# Mutating a minibinder against a Sphingomonas DUF192 protein

The target is a DUF192 domain-containing protein from Sphingomonas.

Target sequence: MLTLTIKSANGPHVFVVERAKTAAEQERGLMYRTDLKPDGGMLFWPYPADGGAPVNANFWMKNTPSPLDILYIRADRTIARIADNTVPFSEAPIPSGEPVGAVLELMGGRSAELGIAEGDRVTWDESAK

Starting binder: GYYNLTEEDYEEAFEEVKEIIENANSVEEWFEEISDYLSAVYKSYGITFDDDGRPYYPDGSLVEYSKEAIKFWNGLRKLVEKKKEEEKNQ

A model of the two together, with the target as the first chain:
Amino acid sequence: MLTLTIKSANGPHVFVVERAKTAAEQERGLMYRTDLKPDGGMLFWPYPADGGAPVNANFWMKNTPSPLDILYIRADRTIARIADNTVPFSEAPIPSGEPVGAVLELMGGRSAELGIAEGDRVTWDESAK
Amino acid sequence: GYYNLTEEDYEEAFEEVKEIIENANSVEEWFEEISDYLSAVYKSYGITFDDDGRPYYPDGSLVEYSKEAIKFWNGLRKLVEKKKEEEKNQ
Repeated sequence: MLTLTIKSANGPHVFVVERAKTAAEQERGLMYRTDLKPDGGMLFWPYPADGGAPVNANFWMKNTPSPLDILYIRADRTIARIADNTVPFSEAPIPSGEPVGAVLELMGGRSAELGIAEGDRVTWDESAK
Repeated sequence: GYYNLTEEDYEEAFEEVKEIIENANSVEEWFEEISDYLSAVYKSYGITFDDDGRPYYPDGSLVEYSKEAIKFWNGLRKLVEKKKEEEKNQ
């Protein structure tokens, strides 16, 4: 678990999220999960898993029973794109539209509820495990 | 032609998902079968997805994240949680 903050026009928002670090963890993501909390989520970091240069990402909702917000995060830690309130179980790819260095999945609807927007800055403790 | 999703359609889909969970052998099998069923439902309505993952009917109108849809997804998640707990306690 790590603490993550999104700085929005409405002020900072704090989350305590799981980390998907390895390729296997990133492939699974939040598949099969039903226990996501409003201040929880999953940070896919580094993205790609091997820690290489940012790449375009394609995420999906395969085997994912909870709607999610998918936040694509640039290497400079700003939000590049938000796919909000994605459809559970959909296998349609959701592209980042540009190279990203991290991906954050939150409970569906949280971004809109808190006023989190593209361009907002995201910070987290880089010493997290 | 194709129809828009109704409250009755969501209720019917929920009963099918419930039956899948009751008859499947493992949590991962439940999810695979639910995913297959829902994909078939989307296809039967001609629903496609845009680059933001938003679902559209063939006429280009958005499949709304309605109160009925919210109820369905919340109910599904709770049912899965309940079945996971029952298996853990056996």

Every structure and binding effect described here is a computed prediction, not a measurement.

1. How does E28R+D52S+R77H+V80A compare with its parent, the starting binder? Result: It is predicted to bind worse. In the parent, Glu28 and Asp52 form salt bridges with target Arg28 and Arg81, respectively, while Arg77 and Val80 in helix 3 rest against target Thr34. The mutant cannot be placed reliably on the target. Giving up both acids, and setting arginine opposite arginine, plausibly hurts, but the mutations cannot be judged separately.

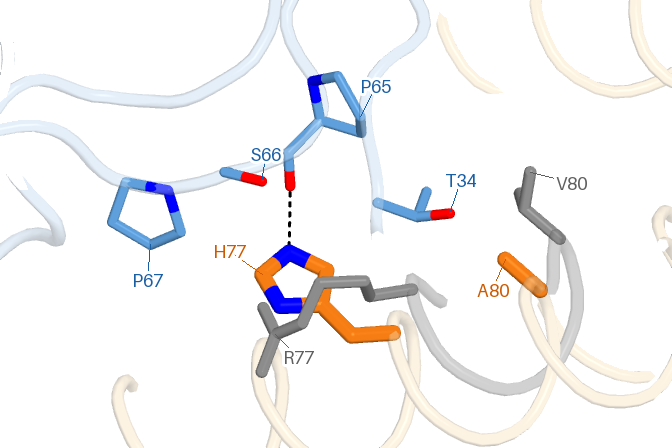
R77H and V80A near target Thr34, Pro65, Ser66 and Pro67, with old side chains in gray, new ones in orange and target residues in blue. Each close-up shows one of several predicted models, with close polar atoms joined by dashes; the text follows the consensus of the predictions, so the two can differ.

2. Is I34V at least as good as the parent? Result: No, its predicted binding falls short. Ile34, in the binder's helix 2, packs against target Phe89. Valine is a carbon shorter and may cover that ring less well, though the mutant's binding mode is too uncertain to confirm it.

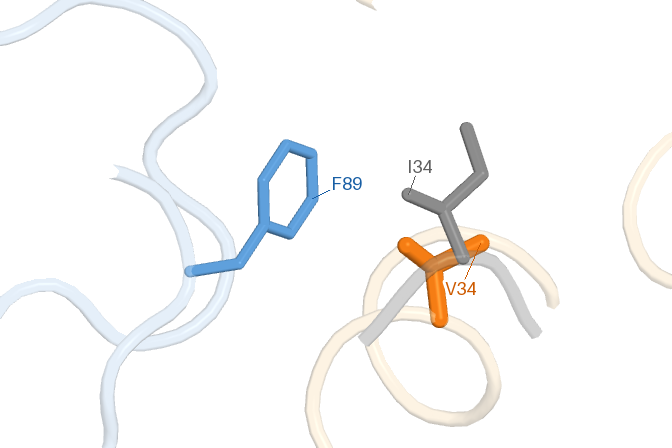
I34V beside target Phe89.

3. Is D52E+W73Y+L76P+R77Y beneficial for engaging the target? Result: No, it is computed to be detrimental, and no dependable complex emerges. Besides lengthening the acid that pairs with target Arg81, it alters helix 3, where Trp73 meets target Pro88 and Phe89, Leu76 meets Phe89 and Arg77 meets Thr34. Proline tends to break helices, which makes L76P a suspect, though an unproven one.

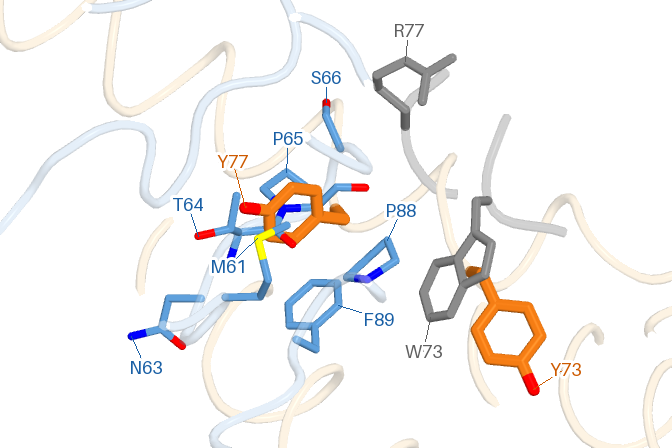
R77Y and W73Y, with the mutant laid onto the parent's pose, near target Asn63, Pro65, Ser66, Pro88 and Phe89.

4. If S35M were the only change, would binding stay the same? Result: No, it is expected to decrease. Ser35 in helix 2 hydrogen-bonds to target Glu91. Methionine is larger and cannot donate that bond, so the site may prefer a polar residue. Where the mutant sits is unclear.

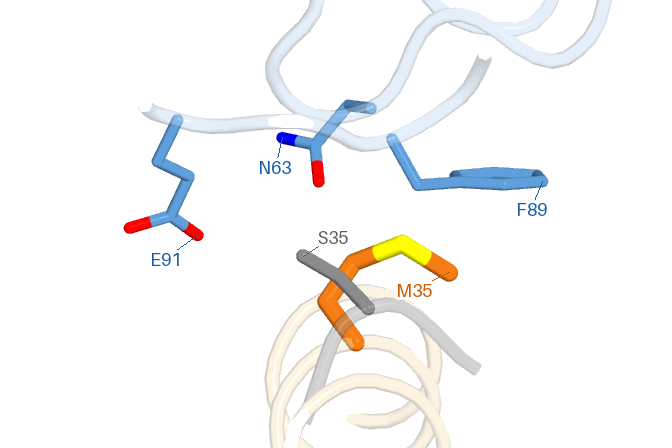
S35M with target Asn63, Phe89 and Glu91.

5. Is F31L+D51K+G53I+K84M a stronger or weaker binder than the parent? Result: Weaker in the model, with no trustworthy placement. The parent's Phe31 nestles among target Tyr32, Asn63, Pro65 and Phe89. Asp51 lies against target Pro95 and makes a backbone hydrogen bond with target Arg81, Gly53 grazes target Val87 and Ile94, and Lys84 bonds to the backbone of target Tyr32. The lost ring, reversed charge, added bulk or missing amine could each contribute.

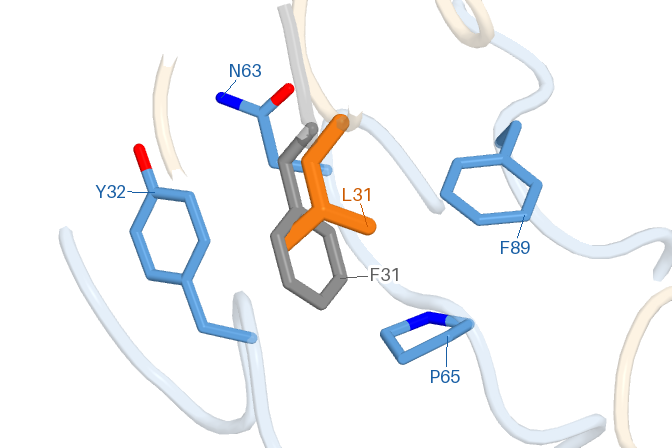
F31L among target Tyr32, Asn63, Pro65 and Phe89.

6. Does R54V lose affinity for the target? Result: Yes, predicted affinity is lost. Arg54, on the binder's second strand, forms a salt bridge with target Asp84. Short, uncharged valine cannot do so, which is a likely explanation, although the mutant's geometry is unresolved.

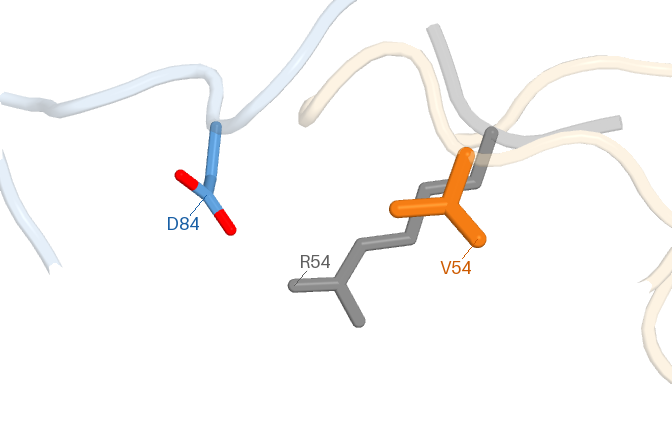
R54V opposite target Asp84.

7. Following W73Y alone, how does binding compare? Result: It is predicted to be better, and this mutant becomes the parent. Tyr73 keeps tryptophan's contact with target Pro88 but leaves Phe89. Elsewhere, binder Ser35 trades its hydrogen bond to target Glu91 for one to Asn63, and binder Asp36 comes near the like-charged Glu91. These contacts do not readily explain the gain. Still, mutant 3 also carried W73Y, so its other mutations probably account for that loss.

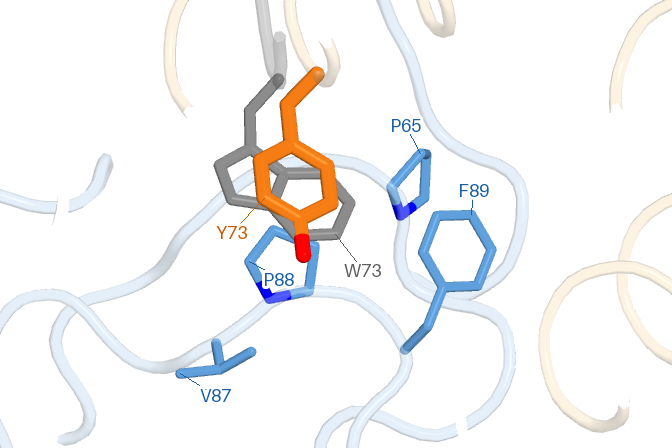
W73Y with target Pro65, Val87, Pro88 and Phe89.

8. Does E32N+Y73H at least match the parent? Result: No, it falls far short in the prediction, and its position on the target is uncertain. In this parent, Glu32 in helix 2 forms a salt bridge with target Lys62, and Tyr73 leans on target Pro88. Asparagine removes the charge and histidine offers a smaller, more polar ring; either or both may matter.

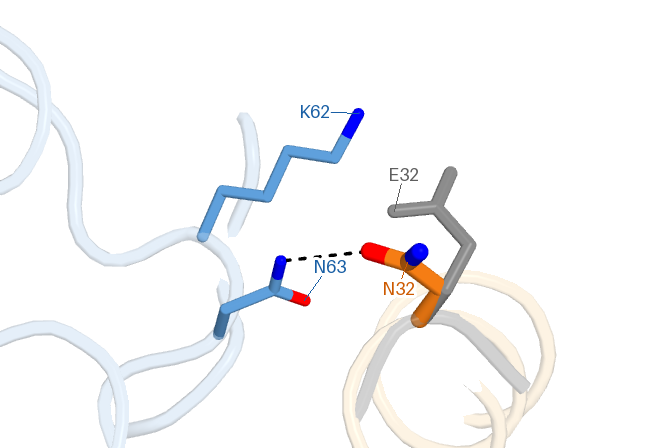
E32N near target Lys62 and Asn63.

9. Can D52N be regarded as beneficial? Result: No, it is predicted to be about neutral, so the parent stays. This loop residue swaps its salt bridge with target Arg81 for a hydrogen bond. A similarly sized amide appears to be an adequate partner for the arginine.

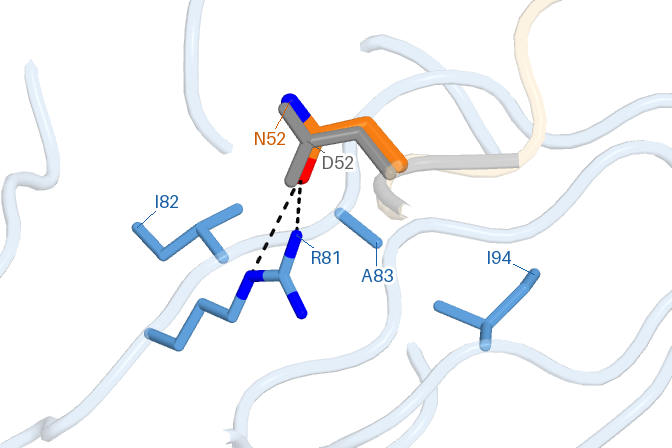
D52N with target Arg81, Ile82, Ala83 and Ile94.

10. Would binding remain the same with D52L+L76K? Result: No, computed binding drops sharply, leaving no credible arrangement of the complex. Leucine cannot make the polar contact with target Arg81 that aspartate and asparagine do. Lysine puts a charge where Leu76 packed against target Phe89. Both look like chemical mismatches, but their shares of the loss are unknown.

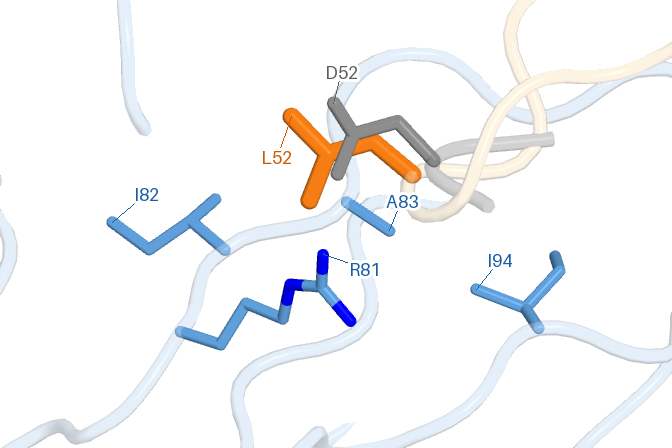
D52L with target Arg81, Ile82, Ala83 and Ile94.

11. Is A69Y+E81R stronger or weaker than the parent? Result: It is predicted to be much stronger, and is carried forward. Both sites are in helix 3. Ala69 had no steady contact, whereas Tyr69 brushes target Val87 and Pro88. Binder Arg81 retains the glutamate's packing on target Thr34 without its hydrogen bond. Binder Val80 shifts from target Thr34 to Pro65, among other small rearrangements. The new positive charge might suit nearby target Asp35, but the contacts explain neither the size of the gain nor which mutation supplies it.

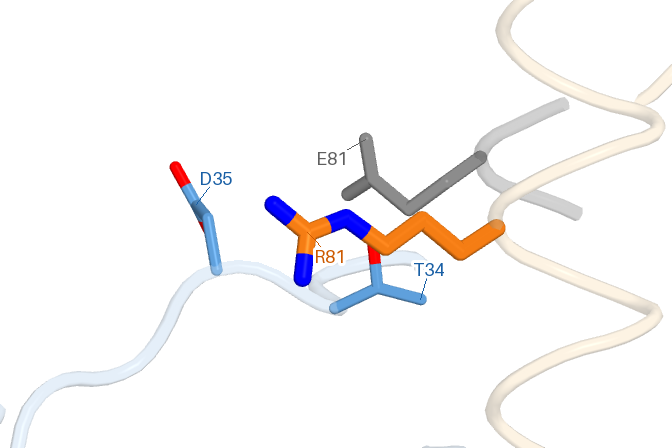
E81R near target Thr34 and Asp35.

12. Does S35N+Y42W+R54K+R77I lose affinity? Result: No, it gains predicted affinity and becomes the parent. Like serine, Asn35 bonds to the backbone of target Asn63; it also bonds to Phe89's backbone and to Glu91, and packs against Lys62. Trp42 in helix 2 extends tyrosine's contact with target Val87 to Phe89 and Ser90. Lys54 forms a salt bridge and a backbone hydrogen bond with target Asp84, which Arg54 was only skimming in the parent. Ile77 lies on target Thr34 and Pro65, where arginine touched Ser66. Binder Tyr73 also gains a bond to target Pro88's backbone and packs on Phe89, while binder Glu32 loses its bridge to target Lys62. Fuller packing and new polar pairs plausibly help, but the credit belongs to the set.

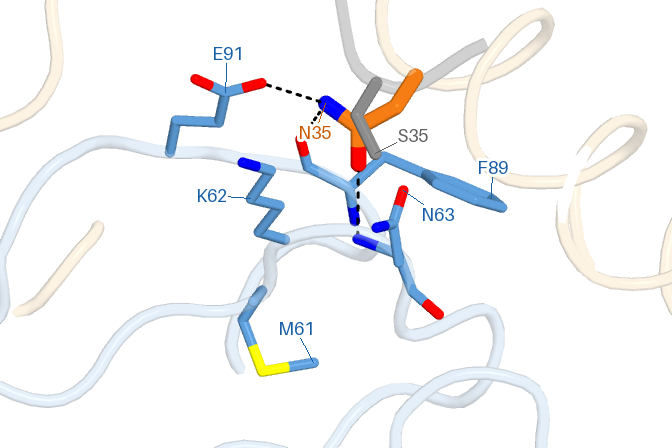
S35N among target Met61, Lys62, Asn63, Phe89 and Glu91.

13. How does W30F+D52N compare with the parent? Result: It is modelled as binding worse. Asn52 again hydrogen-bonds to target Arg81 in place of a salt bridge, and neither residue at position 30 steadily touches the target. Yet binder Phe31 loses contact with target Asn63, Tyr73 loses its bond to target Pro88, and binder Arg81 stops packing on target Thr34. Since D52N was tolerated earlier, W30F may be disturbing the support behind helix 2.

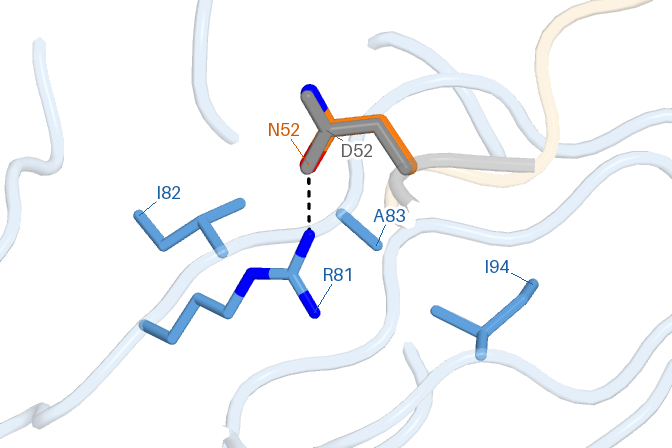
D52N near target Arg81, Ala83 and Ile94.

14. Does D51E clear the bar set by the parent? Result: Yes, it roughly matches it in predicted binding, though the parent is retained. Glu51 preserves the backbone hydrogen bond to target Arg81 and the packing on target Pro95. A bond made by the main chain presumably cares little about a slightly longer side chain.

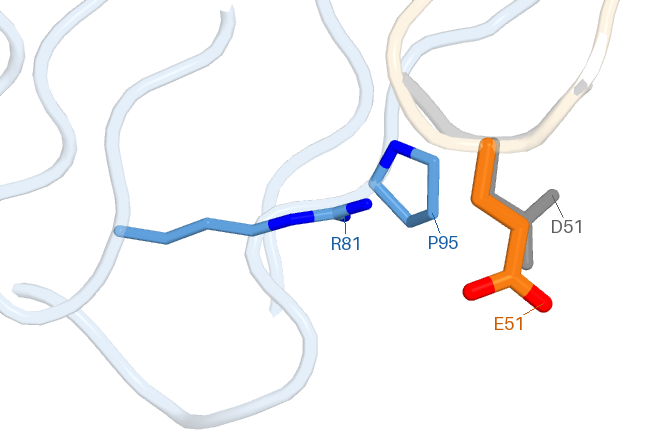
D51E with target Arg81 and Pro95.

15. Is I34L+L38Y+I77R+K84Y beneficial? Result: No, it is predicted to be highly detrimental. Leu34 and Tyr38 still pack on target Phe89, so the visible damage lies in helix 3. Arg77 only glances off target Pro65, Ser66 and Pro67, giving up isoleucine's packing on Thr34 and Pro65. Tyr84 loses lysine's hydrogen bonds to target Thr34 and the Tyr32 backbone. Binder Tyr73 and Arg81 also lose their bonds to the target backbone. This suggests a loosened helix, without singling out a mutation.

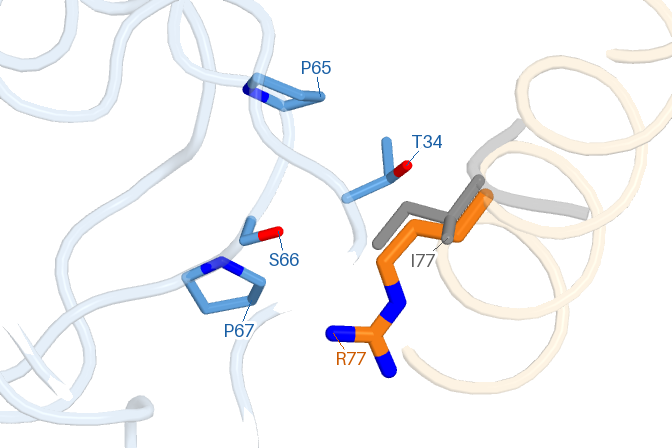
I77R near target Thr34, Pro65, Ser66 and Pro67.

16. With V80G as the only difference, would binding remain the same? Result: Yes, approximately so in the prediction, and the parent stands. Glycine all but abandons valine's packing on target Thr34. Binder Phe31 picks up Thr34 and Glu32 meets target Tyr32, perhaps compensating, while some contacts with target Asn63, Val87 and Pro88 slip. Val80 appears dispensable here.

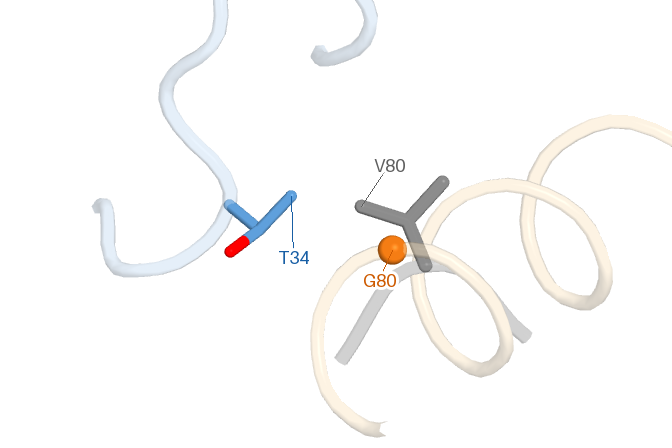
V80G beside target Thr34.

17. Is D52N alone stronger or weaker than this parent? Result: Neither; it is predicted to be about on par and is not adopted. Once more, a hydrogen bond to target Arg81 replaces the salt bridge. This supports the inference that W30F, alone or in combination, lies behind the loss in mutant 13.

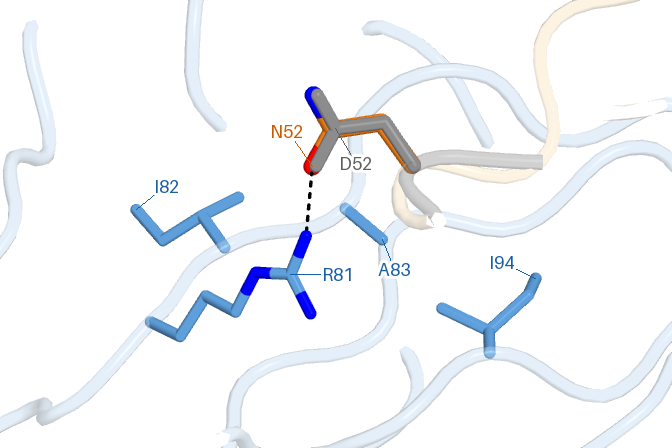
D52N facing target Arg81, with Ile82, Ala83 and Ile94 also drawn.

The best design is mutant 12, which carries S35N+Y42W+R54K+A69Y+W73Y+R77I+E81R. It has a confidently modelled interface and is predicted to bind far better than the starting binder.

Final binder: GYYNLTEEDYEEAFEEVKEIIENANSVEEWFEEINDYLSAVWKSYGITFDDDGKPYYPDGSLVEYSKEYIKFYNGLIKLVRKKKEEEKNQ

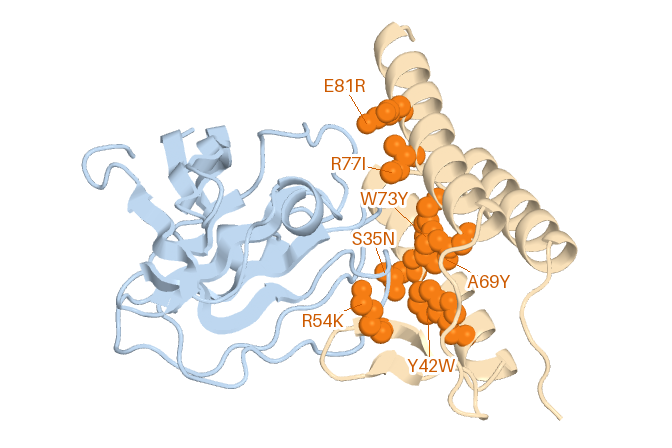
The final complex, with the target in pale blue, the binder in pale orange and side chains that differ from the start as orange spheres.

What does this target want? The predictions favor hydrophobic cover for its loop from Val87 to Ser90, especially Phe89, supplied by binder Phe31, Ile34, Leu38, Trp42, Phe49, Tyr73 and Leu76. On their own, tyrosine outperforms tryptophan at 73, and isoleucine outperforms valine at 34. Along target Tyr32, Thr34 and Pro65, the favored design offers nonpolar Ile77 and the long hydrogen-bond donors Arg81 and Lys84. Ile77 and Arg81, like Trp42 and Tyr69, are supported only as parts of combinations.

Around that packing, the predictions favor matched polar partners: a small hydrogen-bonding residue at binder position 35, a positive charge at 54 for target Asp84, and aspartate or asparagine at 52 for target Arg81. Binder Glu28 keeps its pairing with target Arg28, while positions 51 and 80 show some latitude. The models disfavor methionine at 35 and valine at 54. On weaker evidence from combined mutations, they also argue against proline or lysine at 76, replacing Lys84, and shrinking Trp30, even though it makes no steady contact with the target.